# Tuning a minibinder against an Alteromonadales orphan protein

The target is an orphan protein from Alteromonadales, or possibly one domain of it.

Target sequence: MQMLDKMESLISQLEAAIDEPNLENALNLDRKLLDEIKATDQLSLHENATYFLSVAARHQSVLNKVDDLKKQSFKNITQFNKNQKNIKKYQNV

Starting binder sequence: MKLKNLSIEQIAILVRLLASAGAITANNAFEIAREAGYDSEEDKKKILKAFREGARRYLEELKEEI

In silico complex, binder last:
């Protein structure tokens, strides 16, 4: 099935892009993957529901990794702001 | 393939993906859950939550922060 081969290629590349990370490439791959899912007819969905569930779980894992990157970035920003506040406090005294 | 063999959590994961792709409406999500045997109000709340989370474009939001 050429559709499932393309879908597997896209989800695999998306997983790799997030692990690199290359967020521009990941966004492009995510859009392409979702377009392929939107183009899937209901018969293919029912016939391959276990595979689509696997893709859905893998996509959720990608989103969780993105969320972890966002949380780490926020933690670093918060720590930086705390350090800047402490430096400013000493300068004013 | 038999949707009725899937748990409500598995149905919710599938609904989230389909909603992210713009492949279903909220009514379609409820129909998918009903086909699997999940038609309670609690099940519908879980499905609606999954649908709304899927409709969010999370990767685009993260890129905008960078």
């Amino acid at each position: 099935m050429q559709m499932l081969d393309k879908m597997e290629s896209l989800i695999s590349q998306l997983e790799a892009a997030i692990d690199e990370p290359n967020l521009e490439n990941a966004l492009n791959l995510d859009r392409k993957l979702l377009d392929e899912i939107k183009a899937t007819d209901q018969l293919s969905l029912h016939e391959n529901a276990t595979y689509f569930l696997s893709v859905a779980a893998r996509h959720q894992s990608v989103l969780n990794k993105v969320d972890d990157l966002k949380k780490q970035s926020f933690k670093n920003i918060t720590q930086f702001n705390k350090n800047q506040k402490n430096i400013k406090k000493y300068q004013n005294v | 393939m038999k949707l009725k063999n899937l748990s409500i959590e598995q149905i919710a994961i599938l609904v989230r993906l389909l909603a992210s792709a713009g492949a279903i409406t909220a009514n379609n999500a409820f129909e998918i859950a009903r086909e699997a045997g999940y038609d309670s109000e609690e099940d519908k709340k879980k499905i609606l939550k999954a649908f709304r989370e899927g409709a969010r474009r999370y990767l685009e939001e993260l890129k905008e922060e960078i």

All structures and binding effects described here come from computation, not measurement.

## Variant 1

What does Leu3Phe/Ile13Asn do to the starting binder? It makes binding more likely, by the model. Loop residue Leu3 only grazes target His46 and Ala49, whereas the larger Phe3 rests against both. In helix 1, Asn13 keeps the isoleucine's contact with target Ala56 but gives up Leu53. The ring's better reach may outweigh that loss, though neither mutation is tested alone. This variant becomes the parent, the design on which further mutations are made.

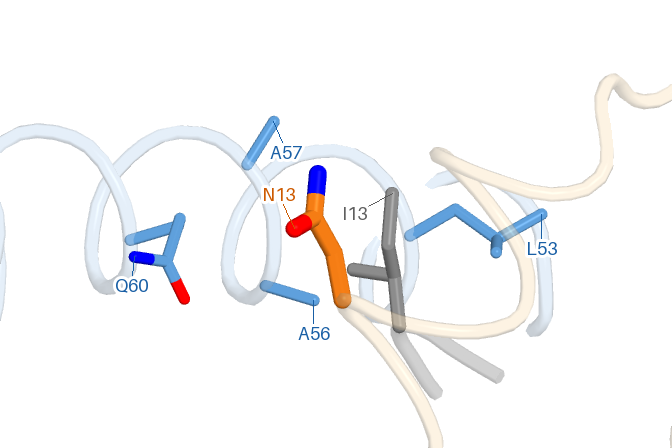
Binder Ile13Asn beside target Leu53, Ala56, Ala57 and Gln60, with the old side chain gray, the new one orange and target residues blue. Dashes in these pictures mark polar contacts in a single prediction; the text goes by what most predictions agree on, which may be fewer bonds.

## Variant 2

How does the parent respond to Ala23Trp/Leu59Tyr? The model finds it far less likely to bind, so both mutations are dropped. In the parent, loop residue Ala23 brushes target Lys38, and Leu59 in helix 3 has no lasting partner. The variant cannot be placed reliably on the target, so crowding by the bulky tryptophan is only a guess.

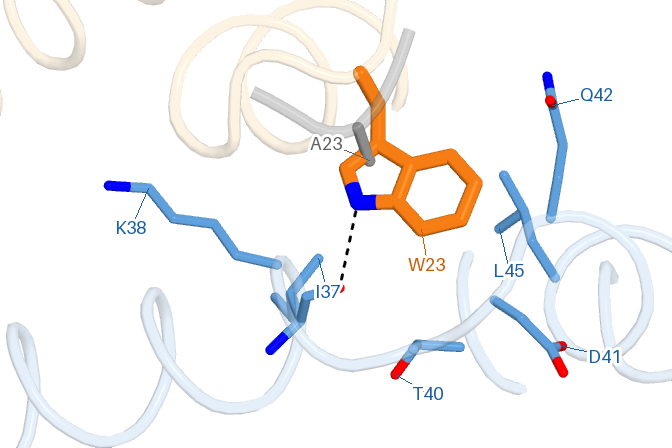
Binder Ala23Trp with target Ile37, Lys38, Gln42 and Leu45.

## Variant 3

What comes of Lys2Phe/Ala21Trp? Predicted binding becomes much less likely, and the parent stays. Beforehand, binder Lys2 lies against target His46, while Ala21 in helix 1 nestles against target Leu34 and Ile37. No dependable arrangement emerges afterward. A site that suits a methyl group may lack room for tryptophan, but Phe2 could also contribute.

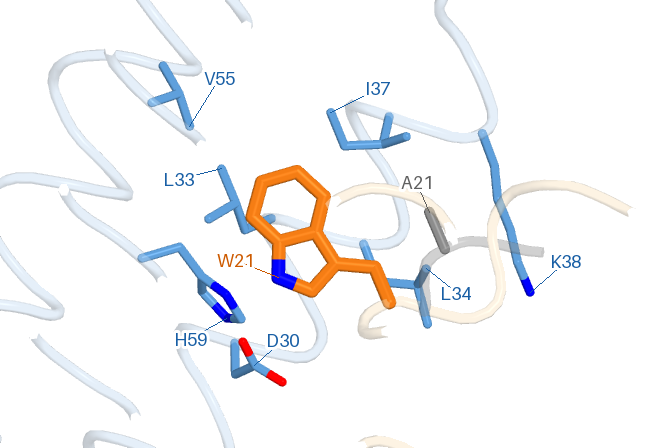
Binder Ala21Trp among target residues including Leu34, Ile37 and Lys38.

## Variant 4

Does Leu59Val/Leu62Glu, in helix 3, make a difference? The variant is about as likely to bind as the parent, by the model, and is not kept. The binder shifts, but neither position holds a steady contact before or after. That may be why even trading a hydrophobic leucine for a charged glutamate is tolerated.

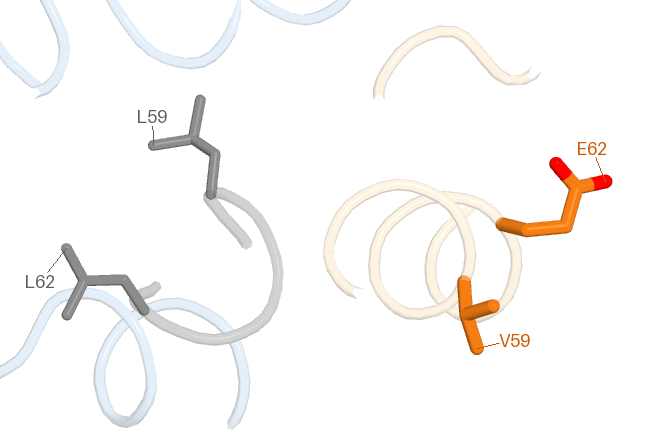
Binder Leu59Val/Leu62Glu, with the old binder overlaid on the new pose and no target residue near enough to draw.

## Variant 5

What happens with Leu17Phe/Glu60Asp? The model rates binding less likely, and the parent is retained. Phe17 in helix 1 meets the same target residues as Leu17: Ile37, Val55, Ala56 and His59. However, the binder moves. Its Ala23 gains target Ile37, but Asn13 leaves target Ala56 and Arg16 loses its hydrogen bond to target Gln60. Binder position 60 is unengaged either way, so the ring plausibly disturbs its neighbors' fit.

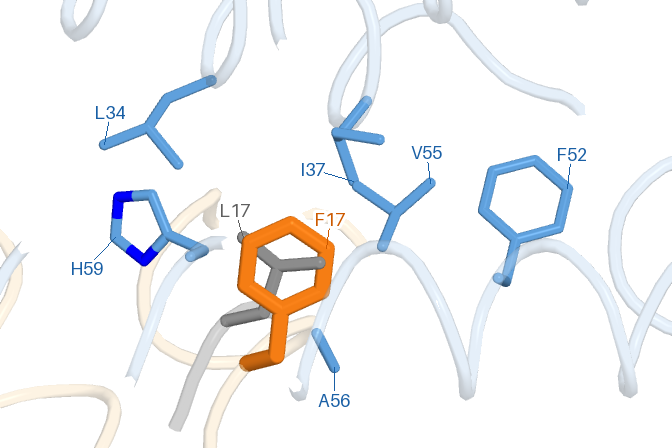
Binder Leu17Phe facing target Ile37, Val55, Ala56 and His59.

## Variant 6

Where does Leu18Phe/Asn28Gln lead? To a design the model considers more likely to bind, which becomes the parent. Leu18 in helix 1 reaches only target Leu45, while Phe18 spans target Ile37, Thr40, Leu45 and Phe52. Binder Leu14, Ala23 and Tyr58 also gain contacts. Gln28 in helix 2 merely skims target Gln42, where Asn28 had no stable partner, so fuller coverage of the hydrophobic patch is the likelier explanation.

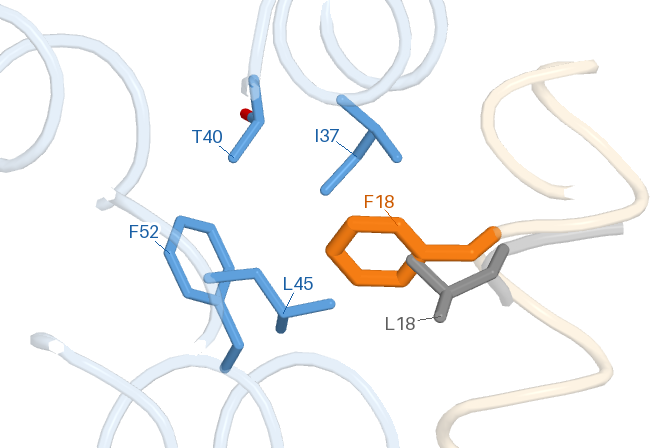
Binder Leu18Phe with target Ile37, Thr40, Leu45 and Phe52.

## Variant 7

How does Lys2Gly/Glu41Pro/Asp43Glu fare? It is more likely to bind, by the model, and all three mutations carry forward. Lys2 has no persistent contact in this parent, but Gly2 forms a backbone-to-backbone hydrogen bond with target His46. Glycine's flexibility may let the loop approach. As the binder resettles, its Gln10 regains target Leu53, while Asn13 and Leu14 lose some packing. The helix 3 positions, 41 and 43, remain unengaged, though they could act through the fold.

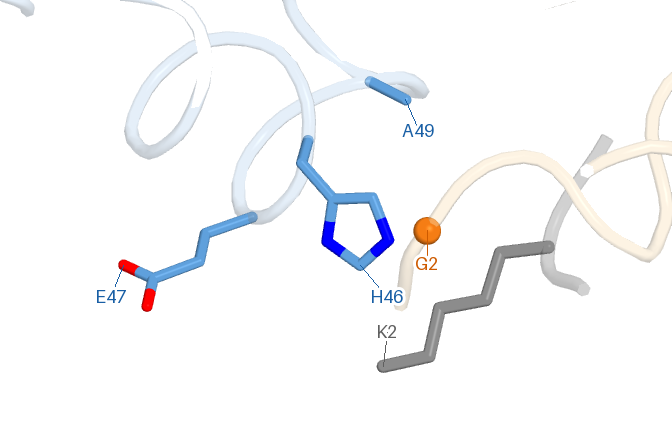
Binder Lys2Gly near target His46, Glu47 and Ala49.

## Variant 8

What is the effect of Leu17Asn/Glu35Asn? The computed likelihood of binding falls sharply, and the variant is discarded. The parent's Leu17 sits among target Ile37, Val55, Ala56 and His59, and its Glu35 in helix 2 hydrogen-bonds to target His46. The variant yields no trustworthy complex. A polar amide probably suits leucine's largely hydrophobic site poorly, and losing the glutamate may add to the cost.

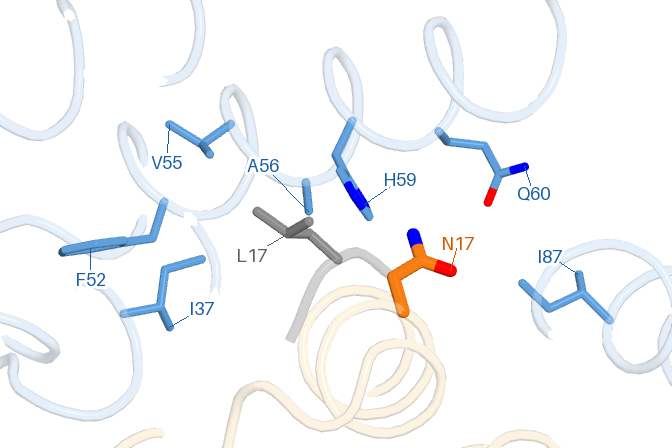
Binder Leu17Asn with target Ile37, Phe52, Val55, Ala56 and His59.

## Variant 9

What do the methionines of Gly2Met/Gln10Met bring? They leave the design less likely to bind in the model, so the parent stands. Met2 lacks glycine's backbone bond to target His46, and Met10 in helix 1 only grazes target Leu53, which Gln10 lay against. The binder shifts and its Phe3 loses target Leu45. A restored hydrogen bond from binder Arg16 to target Gln60, among other gains, apparently does not compensate.

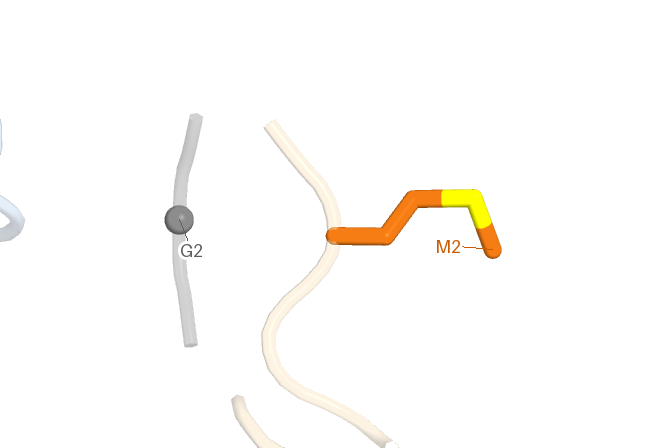
Binder Gly2Met, with the old binder superimposed on the new pose and no target residue within drawing range.

## Variant 10

What if Phe3Leu/Phe18Leu restores both original leucines? Binding is predicted to be far less likely, and the phenylalanines stay. Phe3 covers target Leu45, His46 and Ala49, but Leu3 holds none of them. Of the broad patch under Phe18, Leu18 retains just a faint touch on target Ile37. The binder also moves, losing Gly2's backbone bond. Together the rings appear to anchor the interface, although their shares cannot be separated.

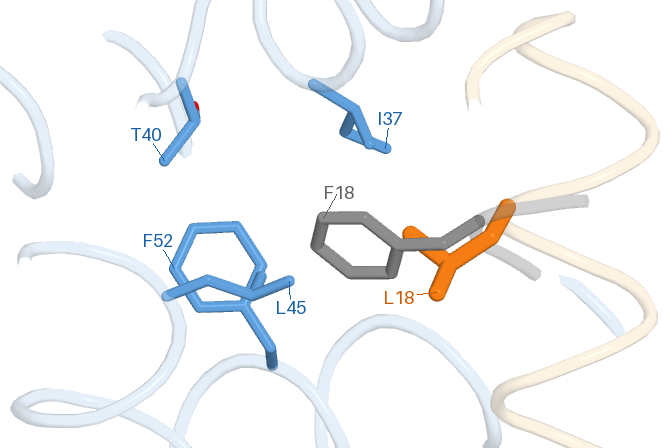
Binder Phe18Leu beside target Ile37, Thr40, Leu45 and Phe52.

## Variant 11

How does Ile24Pro/Lys63Thr compare with the parent? It is much less likely to bind, by the model, and is set aside. Pro24 loses isoleucine's light touch on target Gln42. The binder repositions so that helix 3 meets the target, with Thr63, unlike Lys63, against target Val66. Meanwhile binder Gly2 loses target His46 and binder Ala23 loses target Ile37. Proline's constrained backbone may distort the loop, at a cost the new contacts do not repay.

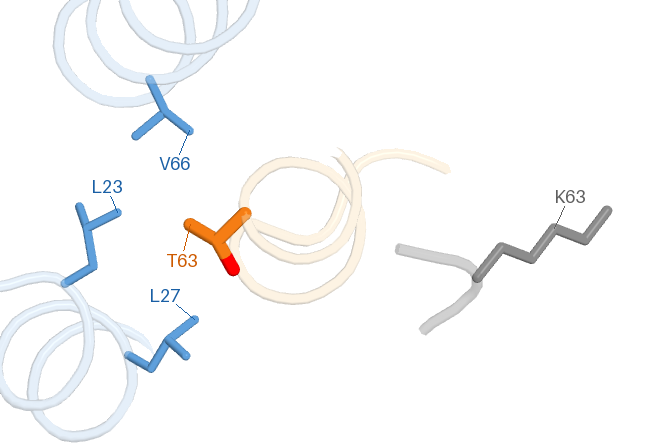
Binder Lys63Thr with target Leu23, Leu27 and Val66, the old binder overlaid on the new pose.

## Variant 12

What follows from Leu6Ala/Glu61Ser? The model judges binding more likely, making this the new parent. Loop residue Leu6 only skims target Ala49 and Leu53, whereas Ala6 settles on Leu53. Binder Phe3 also reaches that leucine, and binder Asn13 and Leu14 regain target Ala56 and Leu45, respectively. Gly2's backbone bond and Gln10's packing are lost. With binder position 61 unengaged throughout, the smaller residue at 6 may be letting its neighbors seat better.

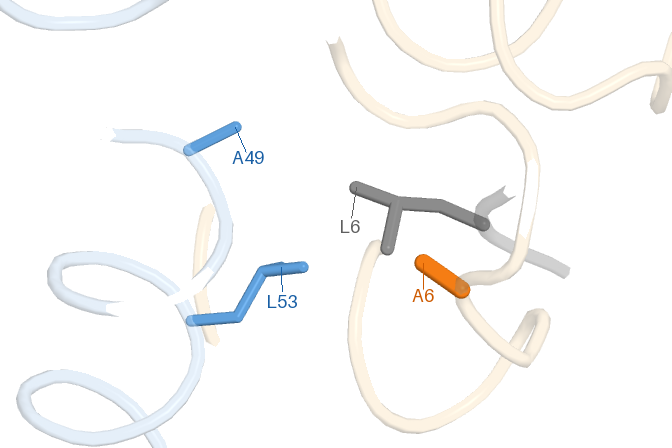
Binder Leu6Ala next to target Ala49 and Leu53.

## Variant 13

What does Ser20Met/Ala21Leu/Glu35Thr change? The design becomes far less likely to bind, as modelled, and is not kept. In helix 1, Met20 firms up serine's slight contact with target Leu34, and Leu21 adds target Lys38 to alanine's partners, Leu34 and Ile37. Yet binder Leu14 loses target Ala56, binder Ala23 loses target Ile37, and Thr35 lacks glutamate's hydrogen bond to target His46. Added bulk may prop the surfaces apart, or the missing bond may matter more.

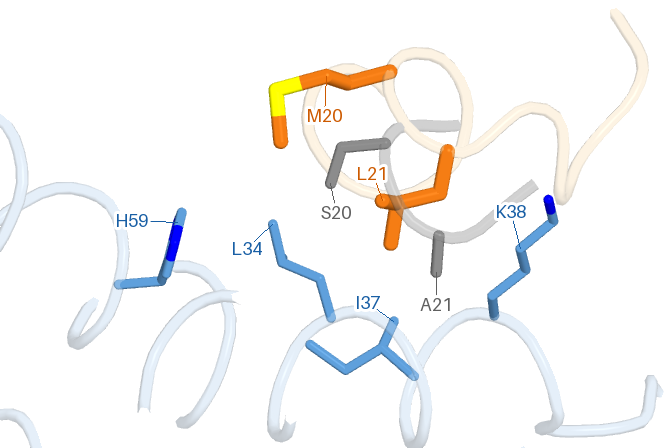
Binder Ser20Met/Ala21Leu with target Leu34, Ile37, Lys38 and His59.

## Variant 14

How does Phe3Ile/Leu17Phe/Ile24Ser turn out? Its predicted chance of binding drops steeply, leaving the parent in place. Ile3 keeps target Ala49 but gives up Leu45, His46 and Leu53. Phe17 adds target Leu33, Leu34 and Val55 to leucine's partners, and Ser24 loses a glancing contact with target Gln42. Losing the ring at position 3 is a plausible cause, though Phe17 also features in the setback of variant 5.

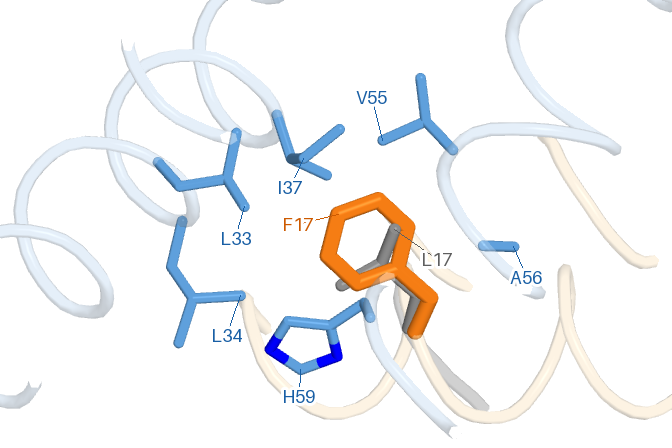
Binder Leu17Phe among target Leu33, Leu34, Ile37, Val55, Ala56 and His59.

## Variant 15

And what about Ile24Ser/Arg57Asn? The modelled likelihood of binding is essentially unchanged, and the parent remains. Binder Ile24 lightly touches target Gln42, as Arg57 in helix 3 does target Leu63, and neither replacement keeps its contact. Both touches seem dispensable, which suggests that Ser24 is not the main trouble in variant 14.

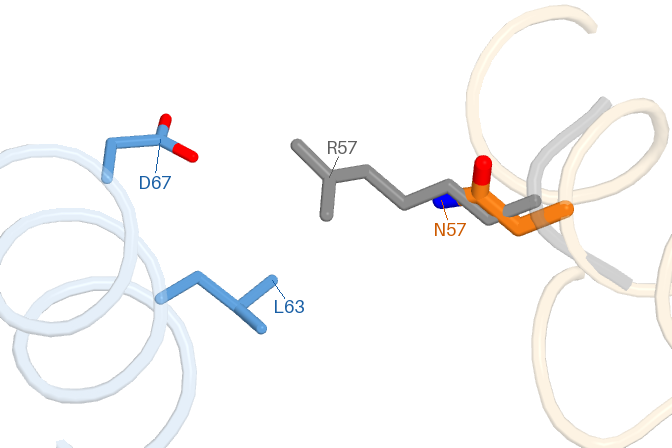
Binder Arg57Asn near target Leu63 and Asp67.

## Variant 16

What results from Ala12Ser/Gly22Trp? By the model, this variant is more likely to bind, and it becomes the parent. Position 12 in helix 1 has no stable target partner before or after, and loop residue Trp22 loses glycine's faint contact with target Lys38. The contacts do not explain the gain.

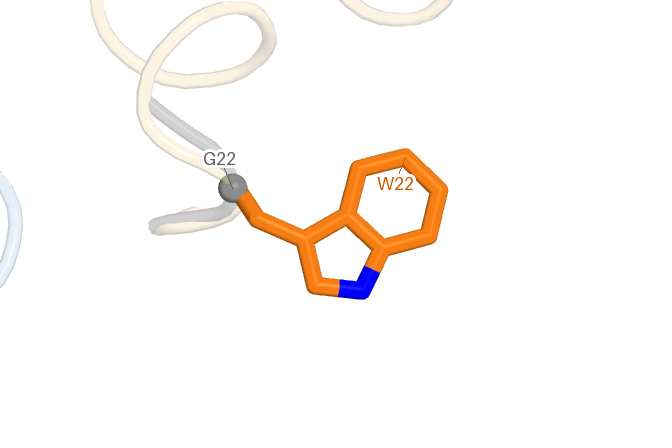
Binder Gly22Trp, with no target residue close enough to show.

## Variant 17

Does Met1Ser/Ile8Leu/Trp22Gly alter the picture? Binding is about equally likely in the model, so the parent is kept. Binder positions 1 and 8 make no lasting contact in either form, and Gly22 again brushes target Lys38. Removing Trp22 at no evident cost casts doubt on its role in the preceding gain.

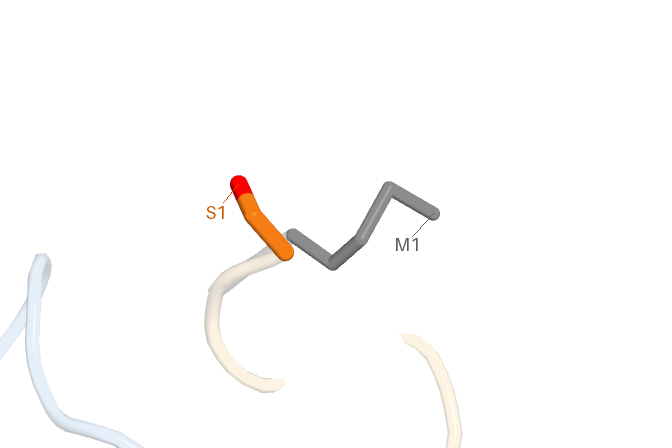
Binder Met1Ser, with no target residue near enough to appear.

## Variant 18

What happens with Trp22Gly/Lys46Val? This combination is less likely to bind, by the model, and is dropped. Gly22 regains its light touch on target Lys38, to which binder Tyr58 now hydrogen-bonds. Binder position 46, in helix 3, is unengaged either way. These contacts do not account for the decline, but since variant 17 tolerates Gly22, an indirect effect of Val46 is possible.

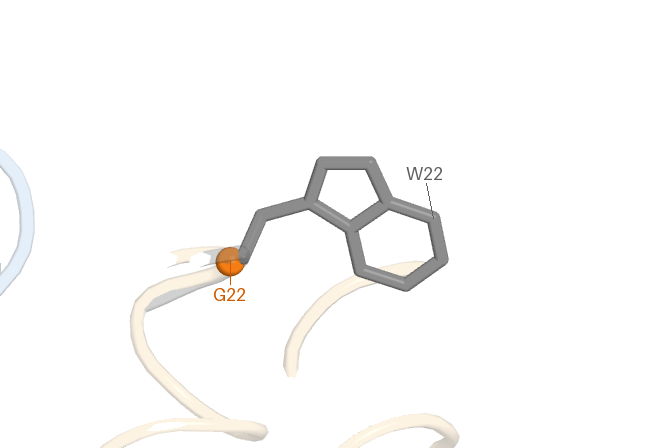
Binder Trp22Gly, with the old binder laid over the new pose and no target residue close enough to draw.

## The final design

The best design is variant 16, which has a confidently predicted interface and is far more likely to bind than the start, by the model. It carries Lys2Gly/Leu3Phe/Leu6Ala/Ala12Ser/Ile13Asn/Leu18Phe/Gly22Trp/Asn28Gln/Glu41Pro/Asp43Glu/Glu61Ser.

Final binder sequence: MGFKNASIEQISNLVRLFASAWAITANQAFEIAREAGYDSPEEKKKILKAFREGARRYLESLKEEI

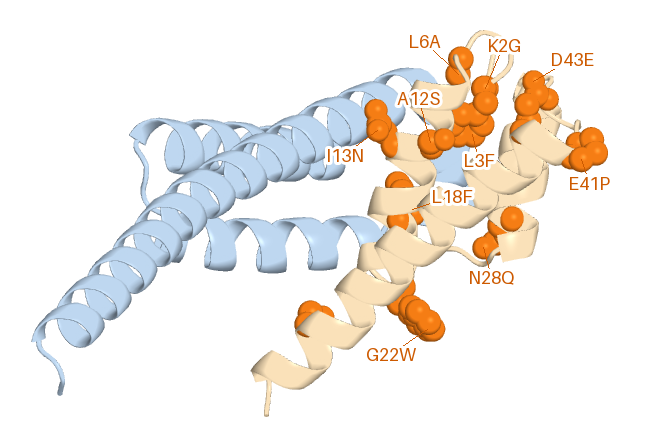
The whole final complex, with the target pale blue, the binder pale orange and side chains that differ from the start as orange spheres.

## What this target wants

The predictions favor hydrophobic coverage of target Ile37, Leu45, Phe52, Leu53 and Ala56 by the binder's first helix and adjoining loops. They favor aromatic rings at binder positions 3 and 18 and leucine at 17, with Leu14, never mutated, packing alongside. Small residues appear to suit binder positions 6, 21 and 23. Polar side chains complete the surface: binder Asn13 lies against target Ala56, Ala57 and Gln60, and binder Arg16 hydrogen-bonds to that glutamine. Helix 3 offers little direct contact beyond Arg57 on target Leu63.

The predictions disfavor variants that remove the rings at binder positions 3 and 18, put asparagine or phenylalanine at 17, add bulk at 21 or 23, place proline at 24, or replace Glu35. Each of these comes with other mutations, so individual blame is an inference. Overall, the model favors side chains sized to let the whole hydrophobic face fit together, and a new contact seems worth little if it unseats that face.